Target, dihydroorotase from Flavobacteriaceae: MKNLILAILFLIGITQSNSQENKYLPKQKIQVGVIMKIGHPEARIYNYIDFPRSNFIIKRGGIIDYKRIPGTKVVIVGVEDKKNGTRLVRIKRADGGRFFGSHPSVIANLEKALSSGELQII
Starting antibody, heavy chain then light chain, each numbered sequentially from its own first residue: VH: EVQLVQSGAEVKKPGESLKISCKASGYSFTDSWIGWVRQMPGKGLEWMGIIPFGYSDARYSPSFQGQVTISADKSISTAYLQWSSLKASDTAMYYCARGGPLNQAFGYWGQGTLVTVSS VL: DIQMTQSPSSLSASVGDRVTITCQASQDIGDEINWYQQKPGKAPKLLIYDAKKLQTGVPSRFSGSGSGTDFTLTISSLQPEDIATYYCQQDYGPFRFTFGQGTKVEIK

A model of the two together, with the target as the first chain:
Amino acid sequence: MKNLILAILFLIGITQSNSQENKYLPKQKIQVGVIMKIGHPEARIYNYIDFPRSNFIIKRGGIIDYKRIPGTKVVIVGVEDKKNGTRLVRIKRADGGRFFGSHPSVIANLEKALSSGELQII
Amino acid sequence: EVQLVQSGAEVKKPGESLKISCKASGYSFTDSWIGWVRQMPGKGLEWMGIIPFGYSDARYSPSFQGQVTISADKSISTAYLQWSSLKASDTAMYYCARGGPLNQAFGYWGQGTLVTVSS
Amino acid sequence: DIQMTQSPSSLSASVGDRVTITCQASQDIGDEINWYQQKPGKAPKLLIYDAKKLQTGVPSRFSGSGSGTDFTLTISSLQPEDIATYYCQQDYGPFRFTFGQGTKVEIK
Repeated sequence: MKNLILAILFLIGITQSNSQENKYLPKQKIQVGVIMKIGHPEARIYNYIDFPRSNFIIKRGGIIDYKRIPGTKVVIVGVEDKKNGTRLVRIKRADGGRFFGSHPSVIANLEKALSSGELQII
Repeated sequence: EVQLVQSGAEVKKPGESLKISCKASGYSFTDSWIGWVRQMPGKGLEWMGIIPFGYSDARYSPSFQGQVTISADKSISTAYLQWSSLKASDTAMYYCARGGPLNQAFGYWGQGTLVTVSS
Repeated sequence: DIQMTQSPSSLSASVGDRVTITCQASQDIGDEINWYQQKPGKAPKLLIYDAKKLQTGVPSRFSGSGSGTDFTLTISSLQPEDIATYYCQQDYGPFRFTFGQGTKVEIK
């Protein structure tokens, strides 16, 4: 089910007869329904996943625990291509829960989140 | 702009099979999903299921799981709703609908396909 | 699954009246609710998404409010063309949706 995304990660050896298609196609087909994983931010905070600030989490009765975010499986529920080439995605937890117990979804800059490791293809 | 054009009305007998279609145009088919909604005569809207094209597998409302098949042909930007054996209780209007860019709201609707199942 | 309970089931009001329709979710869904208008013989039309955001082309007399479990659609001044059935719908979980049973609005 994730063969297209996994094949993109292995874009080498296109002349070989193996099952990893799309190795040399840099264009990623990240679409609605794709499951990914939240990784660790390079900085102290996530720069490319727009998680709510602490005061908004508390206001909705949530728990501020950014340490529990890495490893969370997420699913893309919406995609918007901006004219400047940015691809925004709306993600929800794959288990149907809320981020911090308060926020059902967040928006991420897809390409920058992937390149920084804040989002990871599974 | 985005359009969803559904196949025409159907008159069927119980036990017959049926496959109705929803053709999307004016937008990338694979960047979104198509959902199916039933409306029985004089009744409200019921979500049946959805096909998100990032994975080829449809997802169903519990009430419709095993009752219908939702599929798509990406090469012609078309989603399908299919019965293997129609019942009289399948008489309804069937809508296809599509989400917006960043939300799951049904922002675009087809015109509906009336399915009548009677002896 | 999350149940969406609308009230009232129907109402009659005069042109110019303020109309309110409520929708209650069986659990806290944040602001993950949408509102639709369905005129007789027509496909539904999205009015409001994410509880309060007005869809493009929808008249400003329509507004949405609420969060958590209790939500309201308001028509500030009912017009003859607003005769329709109105539906709420939750989209809280990924790719799982539930409609309310609908509210029929008529002119006296």
Every binding effect described here, like every structure, comes from structure-based computation; none has been measured.

Step 1 makes a single substitution in the third heavy-chain loop, Leu102His. In the starting design, which serves as the first baseline, heavy Leu102 packs against target Val79, Glu80, Leu88 and Val89, and its backbone hydrogen-bonds to target Arg90. The effect of Leu102His on binding, judged against the baseline, is predicted to be a large reduction, and leucine stays. The model does not settle on a trustworthy arrangement for the variant, so no new contacts can be read. A likely reason is that histidine, more polar than leucine, is a poor match for a surface made largely of valine and leucine side chains.

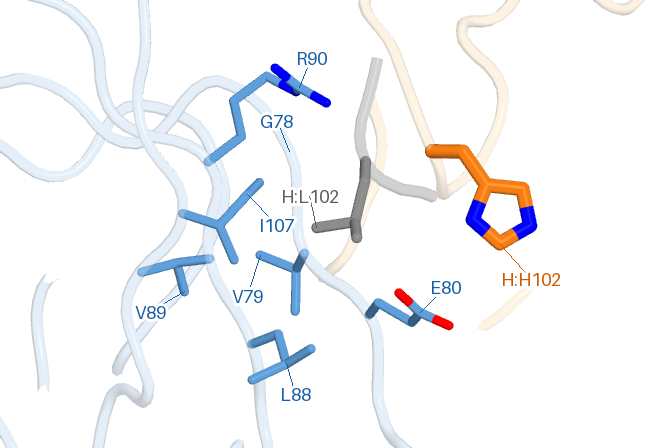
Heavy Leu102His, with the old side chain in gray, the new one in orange and target residues, including Val79, Glu80, Leu88 and Val89, in blue. These views use one predicted model apiece and draw its polar contacts as dashes; a bond that most other predictions lack is treated as absent in the text.

Step 2 turns to the third light-chain loop with Asp91Tyr. Light Asp91 meets the target through its backbone, which hydrogen-bonds to target Lys92. With Asp91Tyr, the binder is predicted to bind about on par with the baseline, which is left unchanged. Tyr91 keeps the same backbone hydrogen bond to Lys92. This probably explains the level result, since the one listed contact at this position does not depend on the side chain.

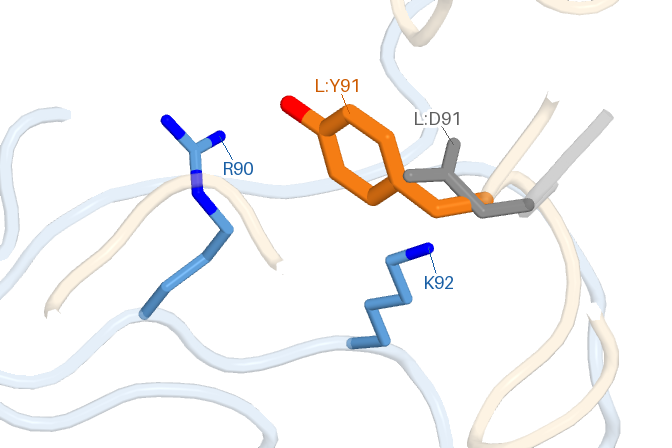
Light Asp91Tyr beside target Arg90 and Lys92.

Step 3 combines two heavy-chain substitutions, Gly54Glu and Leu102Gly. Gly54, in the second loop, shares a backbone-to-backbone hydrogen bond with target Val32; Leu102 makes the contacts described in step 1. On the matter of Gly54Glu with Leu102Gly, predicted binding suffers, and neither change is kept. Glu54 now packs on target Gln31 instead of bonding to Val32, while heavy Trp33 comes to rest on Val32. Gly102 still hydrogen-bonds to Arg90 through its backbone and takes over a backbone bond with Val79 that heavy Pro101 gives up. The loss plausibly reflects the missing leucine side chain, which leaves the hydrophobic patch uncovered, but the pair does not show how much each change contributes.

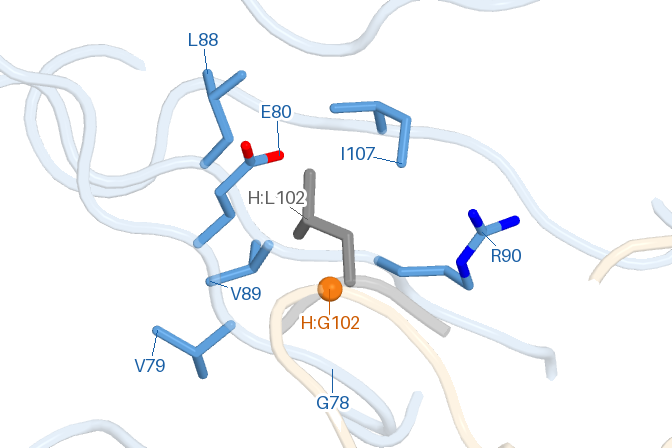
Heavy Leu102Gly, one of the two substitutions in this step, near target Val79, Glu80, Leu88, Val89 and Arg90.

Step 4 returns to light position 91 with Asp91Asn. The baseline still has aspartate here, its backbone hydrogen-bonded to target Lys92. For Asp91Asn, binding to the target is predicted to be higher, so Asn91 is carried forward into a new baseline. Asn91 keeps the backbone bond to Lys92. The backbone of light Gly93 gains a bond to the same lysine as that of light Tyr92 loses one, and heavy Tyr55 no longer packs on target Gly33. These contacts do not clearly explain the gain. Losing the negative charge is unlikely to be the whole reason, because Tyr91 also removes it without a predicted benefit.

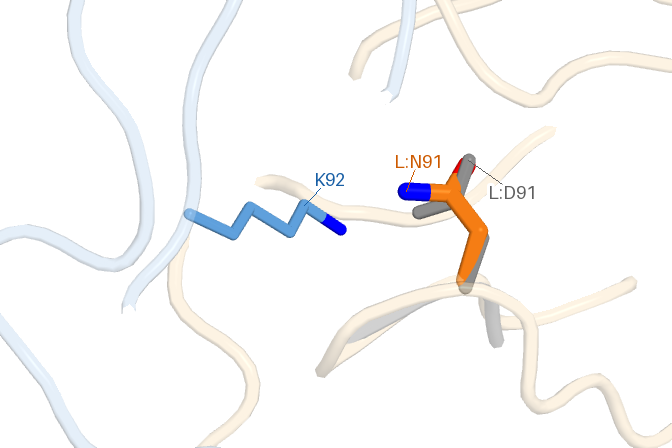
Light Asp91Asn beside target Lys92.

Step 5 places two aromatic residues in the light chain, Glu32Phe and Gly93Trp. Glu32 forms a salt bridge with target Lys92 and packs on target Pro104; Gly93 hydrogen-bonds to Lys92 through its backbone. The effect of Glu32Phe with Gly93Trp on binding, judged against the baseline, is predicted to be a large reduction, and both are dropped. No dependable arrangement emerges for the variant. Phenylalanine cannot replace the charge pairing with Lys92, and tryptophan adds much bulk where there was none; either could be responsible.

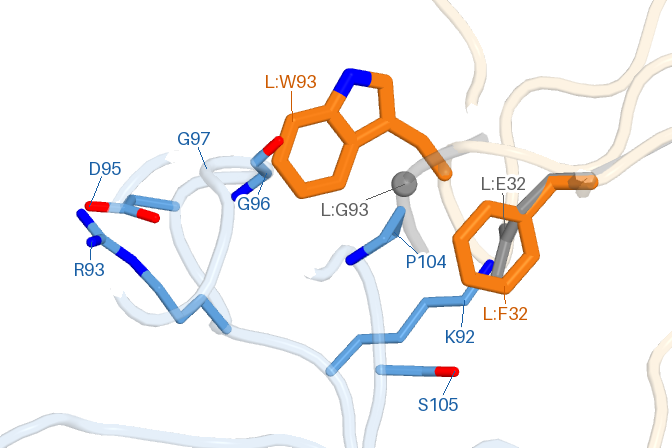
Light Glu32Phe and Gly93Trp, laid onto the earlier design's pose, near target Lys92, Pro104 and Ser105.

Step 6 makes the substitution Asp31Leu in the first heavy-chain loop. Asp31 packs on target Val79 and forms a salt bridge with target Arg87, but it also lies close to target Asp81, which carries the same charge. With Asp31Leu, the binder is likely on par with the baseline, and aspartate remains. Leu31 still packs on Val79, and heavy Tyr55 regains its packing on Gly33. A reasonable inference is that losing the attraction to Arg87 is offset by losing the repulsion from Asp81.

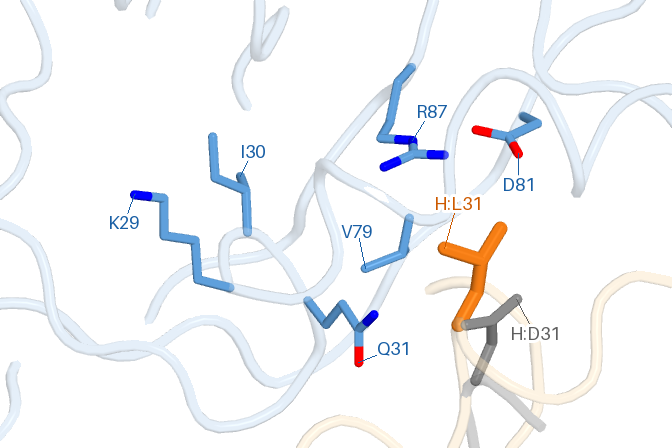
Heavy Asp31Leu among target residues including Gln31, Val79, Asp81 and Arg87.

Step 7 pairs two neighboring light-chain substitutions, Asn91Asp and Tyr92Phe. Asn91 hydrogen-bonds to target Lys92 through its backbone; Tyr92 hydrogen-bonds to target Arg98 and packs on Arg98 and Pro104. On the matter of Asn91Asp with Tyr92Phe, binding is predicted to suffer, and the baseline keeps Asn91 and Tyr92. Asp91 and Phe92 both hydrogen-bond to Lys92 through their backbones, and light Glu32 gains a hydrogen bond to target Ser105, while Gly93 loses its bond to Lys92. Phe92 keeps the packing but, lacking a hydroxyl group, not the bond to Arg98. That may contribute, as may the return of aspartate, and the two are not separated.

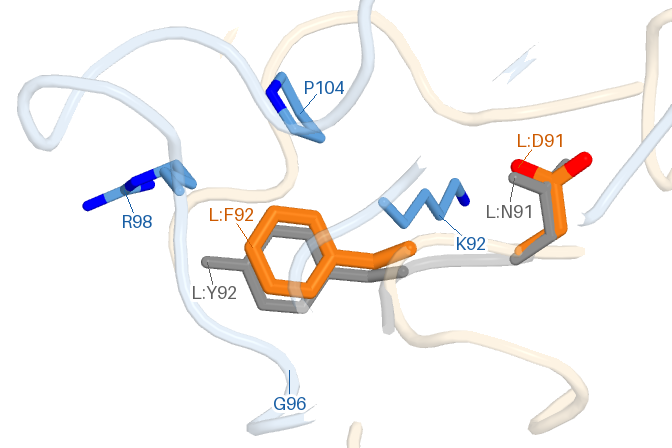
Light Asn91Asp and Tyr92Phe, with the old binder laid onto the new pose, near target Lys92, Arg98 and Pro104.

Step 8 combines heavy Pro101Tyr with light Phe95Trp. Pro101 shares a backbone-to-backbone hydrogen bond with target Val79 and packs on target Glu80; Phe95 packs on target Val32, Gly33 and Val77. For Pro101Tyr with Phe95Trp, binding to the target is predicted to hold steady, and neither is adopted. Tyr101 keeps both of proline's contacts, and Trp95 keeps those of phenylalanine while also reaching Val75. Elsewhere, heavy Thr30 packs on Gln31 and light Asp50 forms a salt bridge with Arg90. The level result fits one large aromatic ring standing in for another at position 95, though opposing effects from the two changes cannot be ruled out.

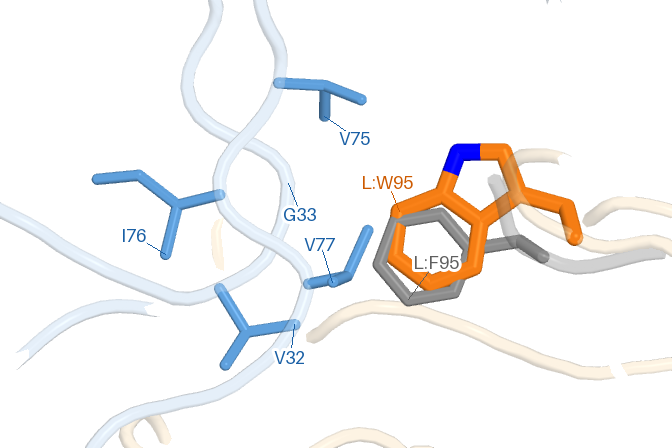
Light Phe95Trp, one of the two substitutions in this step, against target Val32, Gly33, Val75 and Val77.

Step 9 makes the heavy-chain substitution Asn103Thr. Asn103 lies at the margin of the interface, with only slight contact with target Val77. The effect of Asn103Thr on binding, judged against the baseline, is predicted to be neutral, and asparagine stays. Thr103 has the same slight contact with Val77, so the side chain here probably has little influence on binding.

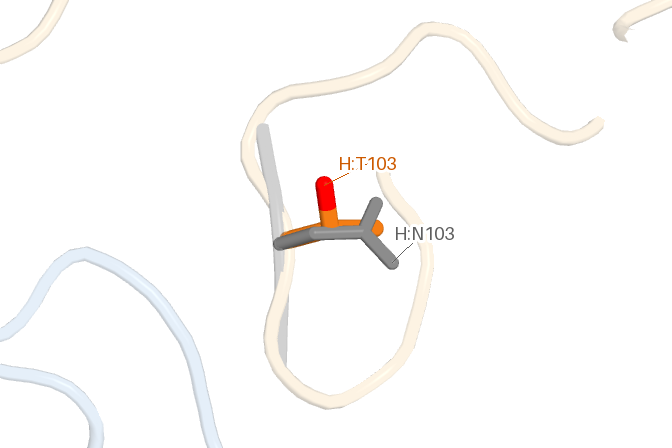
Heavy Asn103Thr, with no target residue close enough to be drawn.

Step 10 makes the heavy-chain substitution Pro101Asp. As before, Pro101 bonds to target Val79 through its backbone and packs on target Glu80. With Pro101Asp, the binder is likely looser than the baseline, and proline is retained. Asp101 sits only loosely near Val77, Gly78 and Val79. Heavy Gly100 picks up the backbone bond with Val79, heavy Leu102 packs on Arg90 and heavy Tyr55 packs on Gly33, yet these gains do not appear to compensate. A negative charge introduced near Glu80 is a plausible cause.

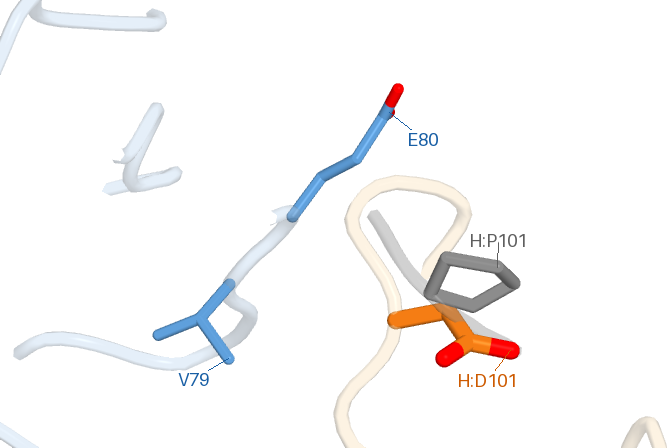
Heavy Pro101Asp beside target Val79 and Glu80.

Step 11 makes the light-chain substitution Pro94Lys. Pro94 packs on target Val75. On the matter of Pro94Lys, binding is predicted to suffer badly, and proline stays. Lys94 still packs on Val75, adds packing on Ala94 of the target, and its side chain hydrogen-bonds to that alanine's backbone; heavy Tyr55 also packs on Gly33. The contacts alone would not foretell so large a loss. One possibility is the cost of bringing a charged, flexible side chain to a spot where a compact hydrophobic one sits.

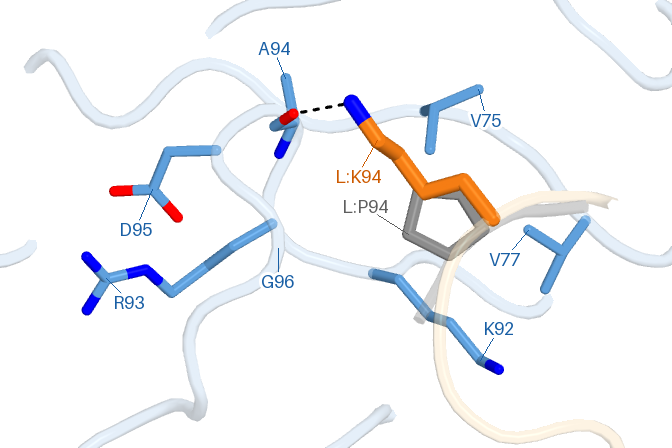
Light Pro94Lys near target Val75, Lys92, Arg93 and Ala94.

Step 12 joins heavy Asp31Gly to light Pro94Glu. Asp31 has the packing on target Val79, the salt bridge with Arg87 and the nearby Asp81 described in step 6; Pro94 again rests on target Val75. For Asp31Gly with Pro94Glu, binding to the target is predicted to be far lower, and both are rejected. The variant yields no reliable arrangement to inspect. Glutamate, like lysine, puts a charge in place of the hydrophobic proline, which may account for much of the loss, but the share due to Gly31 is unknown.

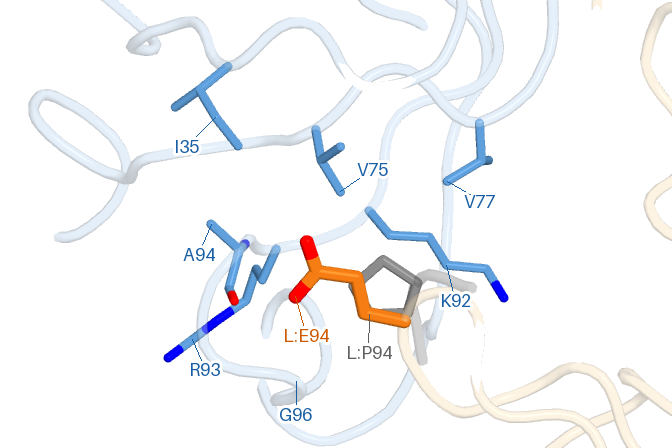
Light Pro94Glu, one of the two substitutions in this step, near target Val75, Lys92, Arg93 and Ala94.

Step 13 enlarges two adjacent heavy-chain residues with Pro101Trp and Leu102Tyr. Pro101 contributes its backbone bond to target Val79 and packing on Glu80; Leu102 covers target Val79, Glu80, Leu88 and Val89. The effect of Pro101Trp with Leu102Tyr on binding, judged against the baseline, is predicted to be a large reduction, so the baseline stands. Again the model offers no pose firm enough to interpret. The added aromatic bulk may not fit where proline and leucine do, but the pair leaves open which residue matters more.

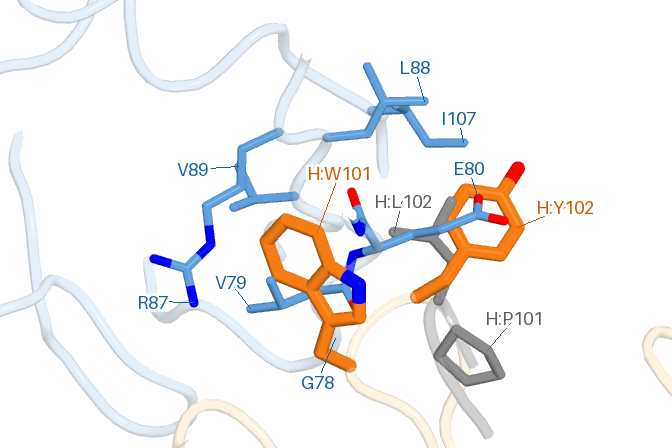
Heavy Pro101Trp and Leu102Tyr, laid onto the earlier design's pose, near target Val79, Glu80, Leu88 and Val89.

Step 14 combines heavy Gly54Pro with light Pro94Gln. In the current baseline, Gly54 has only marginal contact with target Gln31, while Pro94 packs on target Val75. With Gly54Pro and Pro94Gln, the binder is likely far looser than the baseline, and neither is kept. No new contacts can be assigned with confidence. Glutamine is uncharged but still polar, so a poor match to Val75 is a reasonable suspicion; the effect of Pro54 cannot be separated from it.

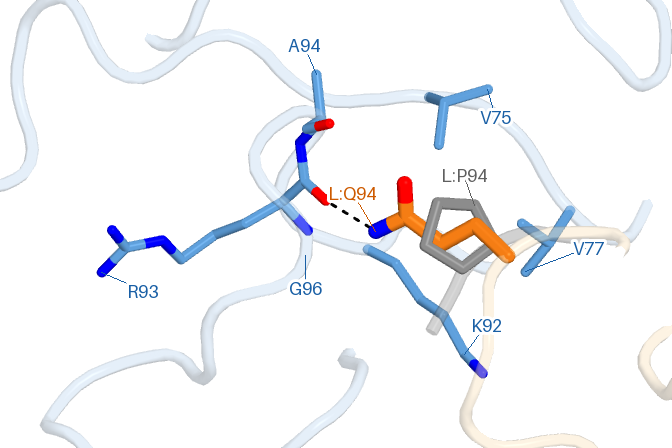
Light Pro94Gln, one of the two substitutions in this step, near target Val75, Lys92, Arg93 and Ala94.

Step 15 combines heavy Asp31Leu with light Gly30Ser. Asp31 again has its salt bridge with target Arg87 and its like-charged neighbor Asp81, while Gly30 only grazes target Arg98. On the matter of Asp31Leu with Gly30Ser, predicted binding improves, and both substitutions enter the baseline. Leu31 makes only loose contact with Gln31, Val32, Val79 and Arg87, whereas Ser30 packs on target Pro104. Because Asp31Leu alone is predicted to be neutral, the gain probably needs Ser30, by itself or together with Leu31; Ser30 alone is not examined.

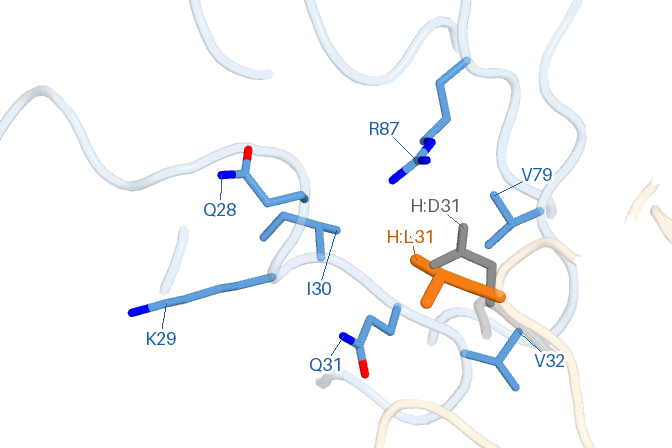
Heavy Asp31Leu, one of the two substitutions in this step, near target Gln31, Val32, Val79 and Arg87.

The best design overall is the product of step 15. It carries heavy Asp31Leu, light Gly30Ser and light Asp91Asn, and its predicted binding is far better than that of the starting antibody.

Final antibody, heavy chain then light chain: VH: EVQLVQSGAEVKKPGESLKISCKASGYSFTLSWIGWVRQMPGKGLEWMGIIPFGYSDARYSPSFQGQVTISADKSISTAYLQWSSLKASDTAMYYCARGGPLNQAFGYWGQGTLVTVSS VL: DIQMTQSPSSLSASVGDRVTITCQASQDISDEINWYQQKPGKAPKLLIYDAKKLQTGVPSRFSGSGSGTDFTLTISSLQPEDIATYYCQQNYGPFRFTFGQGTKVEIK

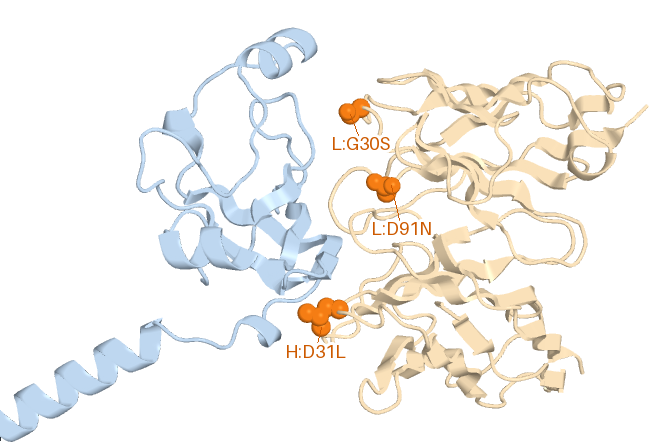
The whole final complex, with the target in pale blue, the binder in pale orange and the side chains that differ from the start as orange spheres.

Taken together, the predictions favor a binder that covers this target's valine-rich strands with well-fitted hydrophobic side chains and meets its basic residues with polar or acidic ones. Heavy Leu102 is central: histidine is predicted to cost a great deal, and glycine and tyrosine also appear in losing pairs. At heavy 101, proline is favored over aspartate, whose charge falls near target Glu80; tyrosine seems tolerable, though it is seen only alongside another change. Light Pro94 is best left alone, since lysine is strongly disfavored by itself and glutamate and glutamine occur only in combinations that fare badly. Light position 95 appears to accept either phenylalanine or tryptophan over the valines.

Around the basic residues, light Asp28 and Glu32 form salt bridges with target Arg98 and Lys92, and light Tyr92 both packs on and hydrogen-bonds to Arg98. Keeping them is prudent, although Asp28 is never varied and the other two change only within losing pairs. Asparagine is the favored residue at light 91, for reasons the contacts leave unclear. Serine at light 30 looks helpful beside Pro104, and leucine is acceptable at heavy 31, so the salt bridge to Arg87 seems dispensable. What to avoid, on these predictions, is polar replacement of light Pro94 or heavy Leu102, acidic charge near Glu80 and, more tentatively, large aromatic residues at light 93 or heavy 102.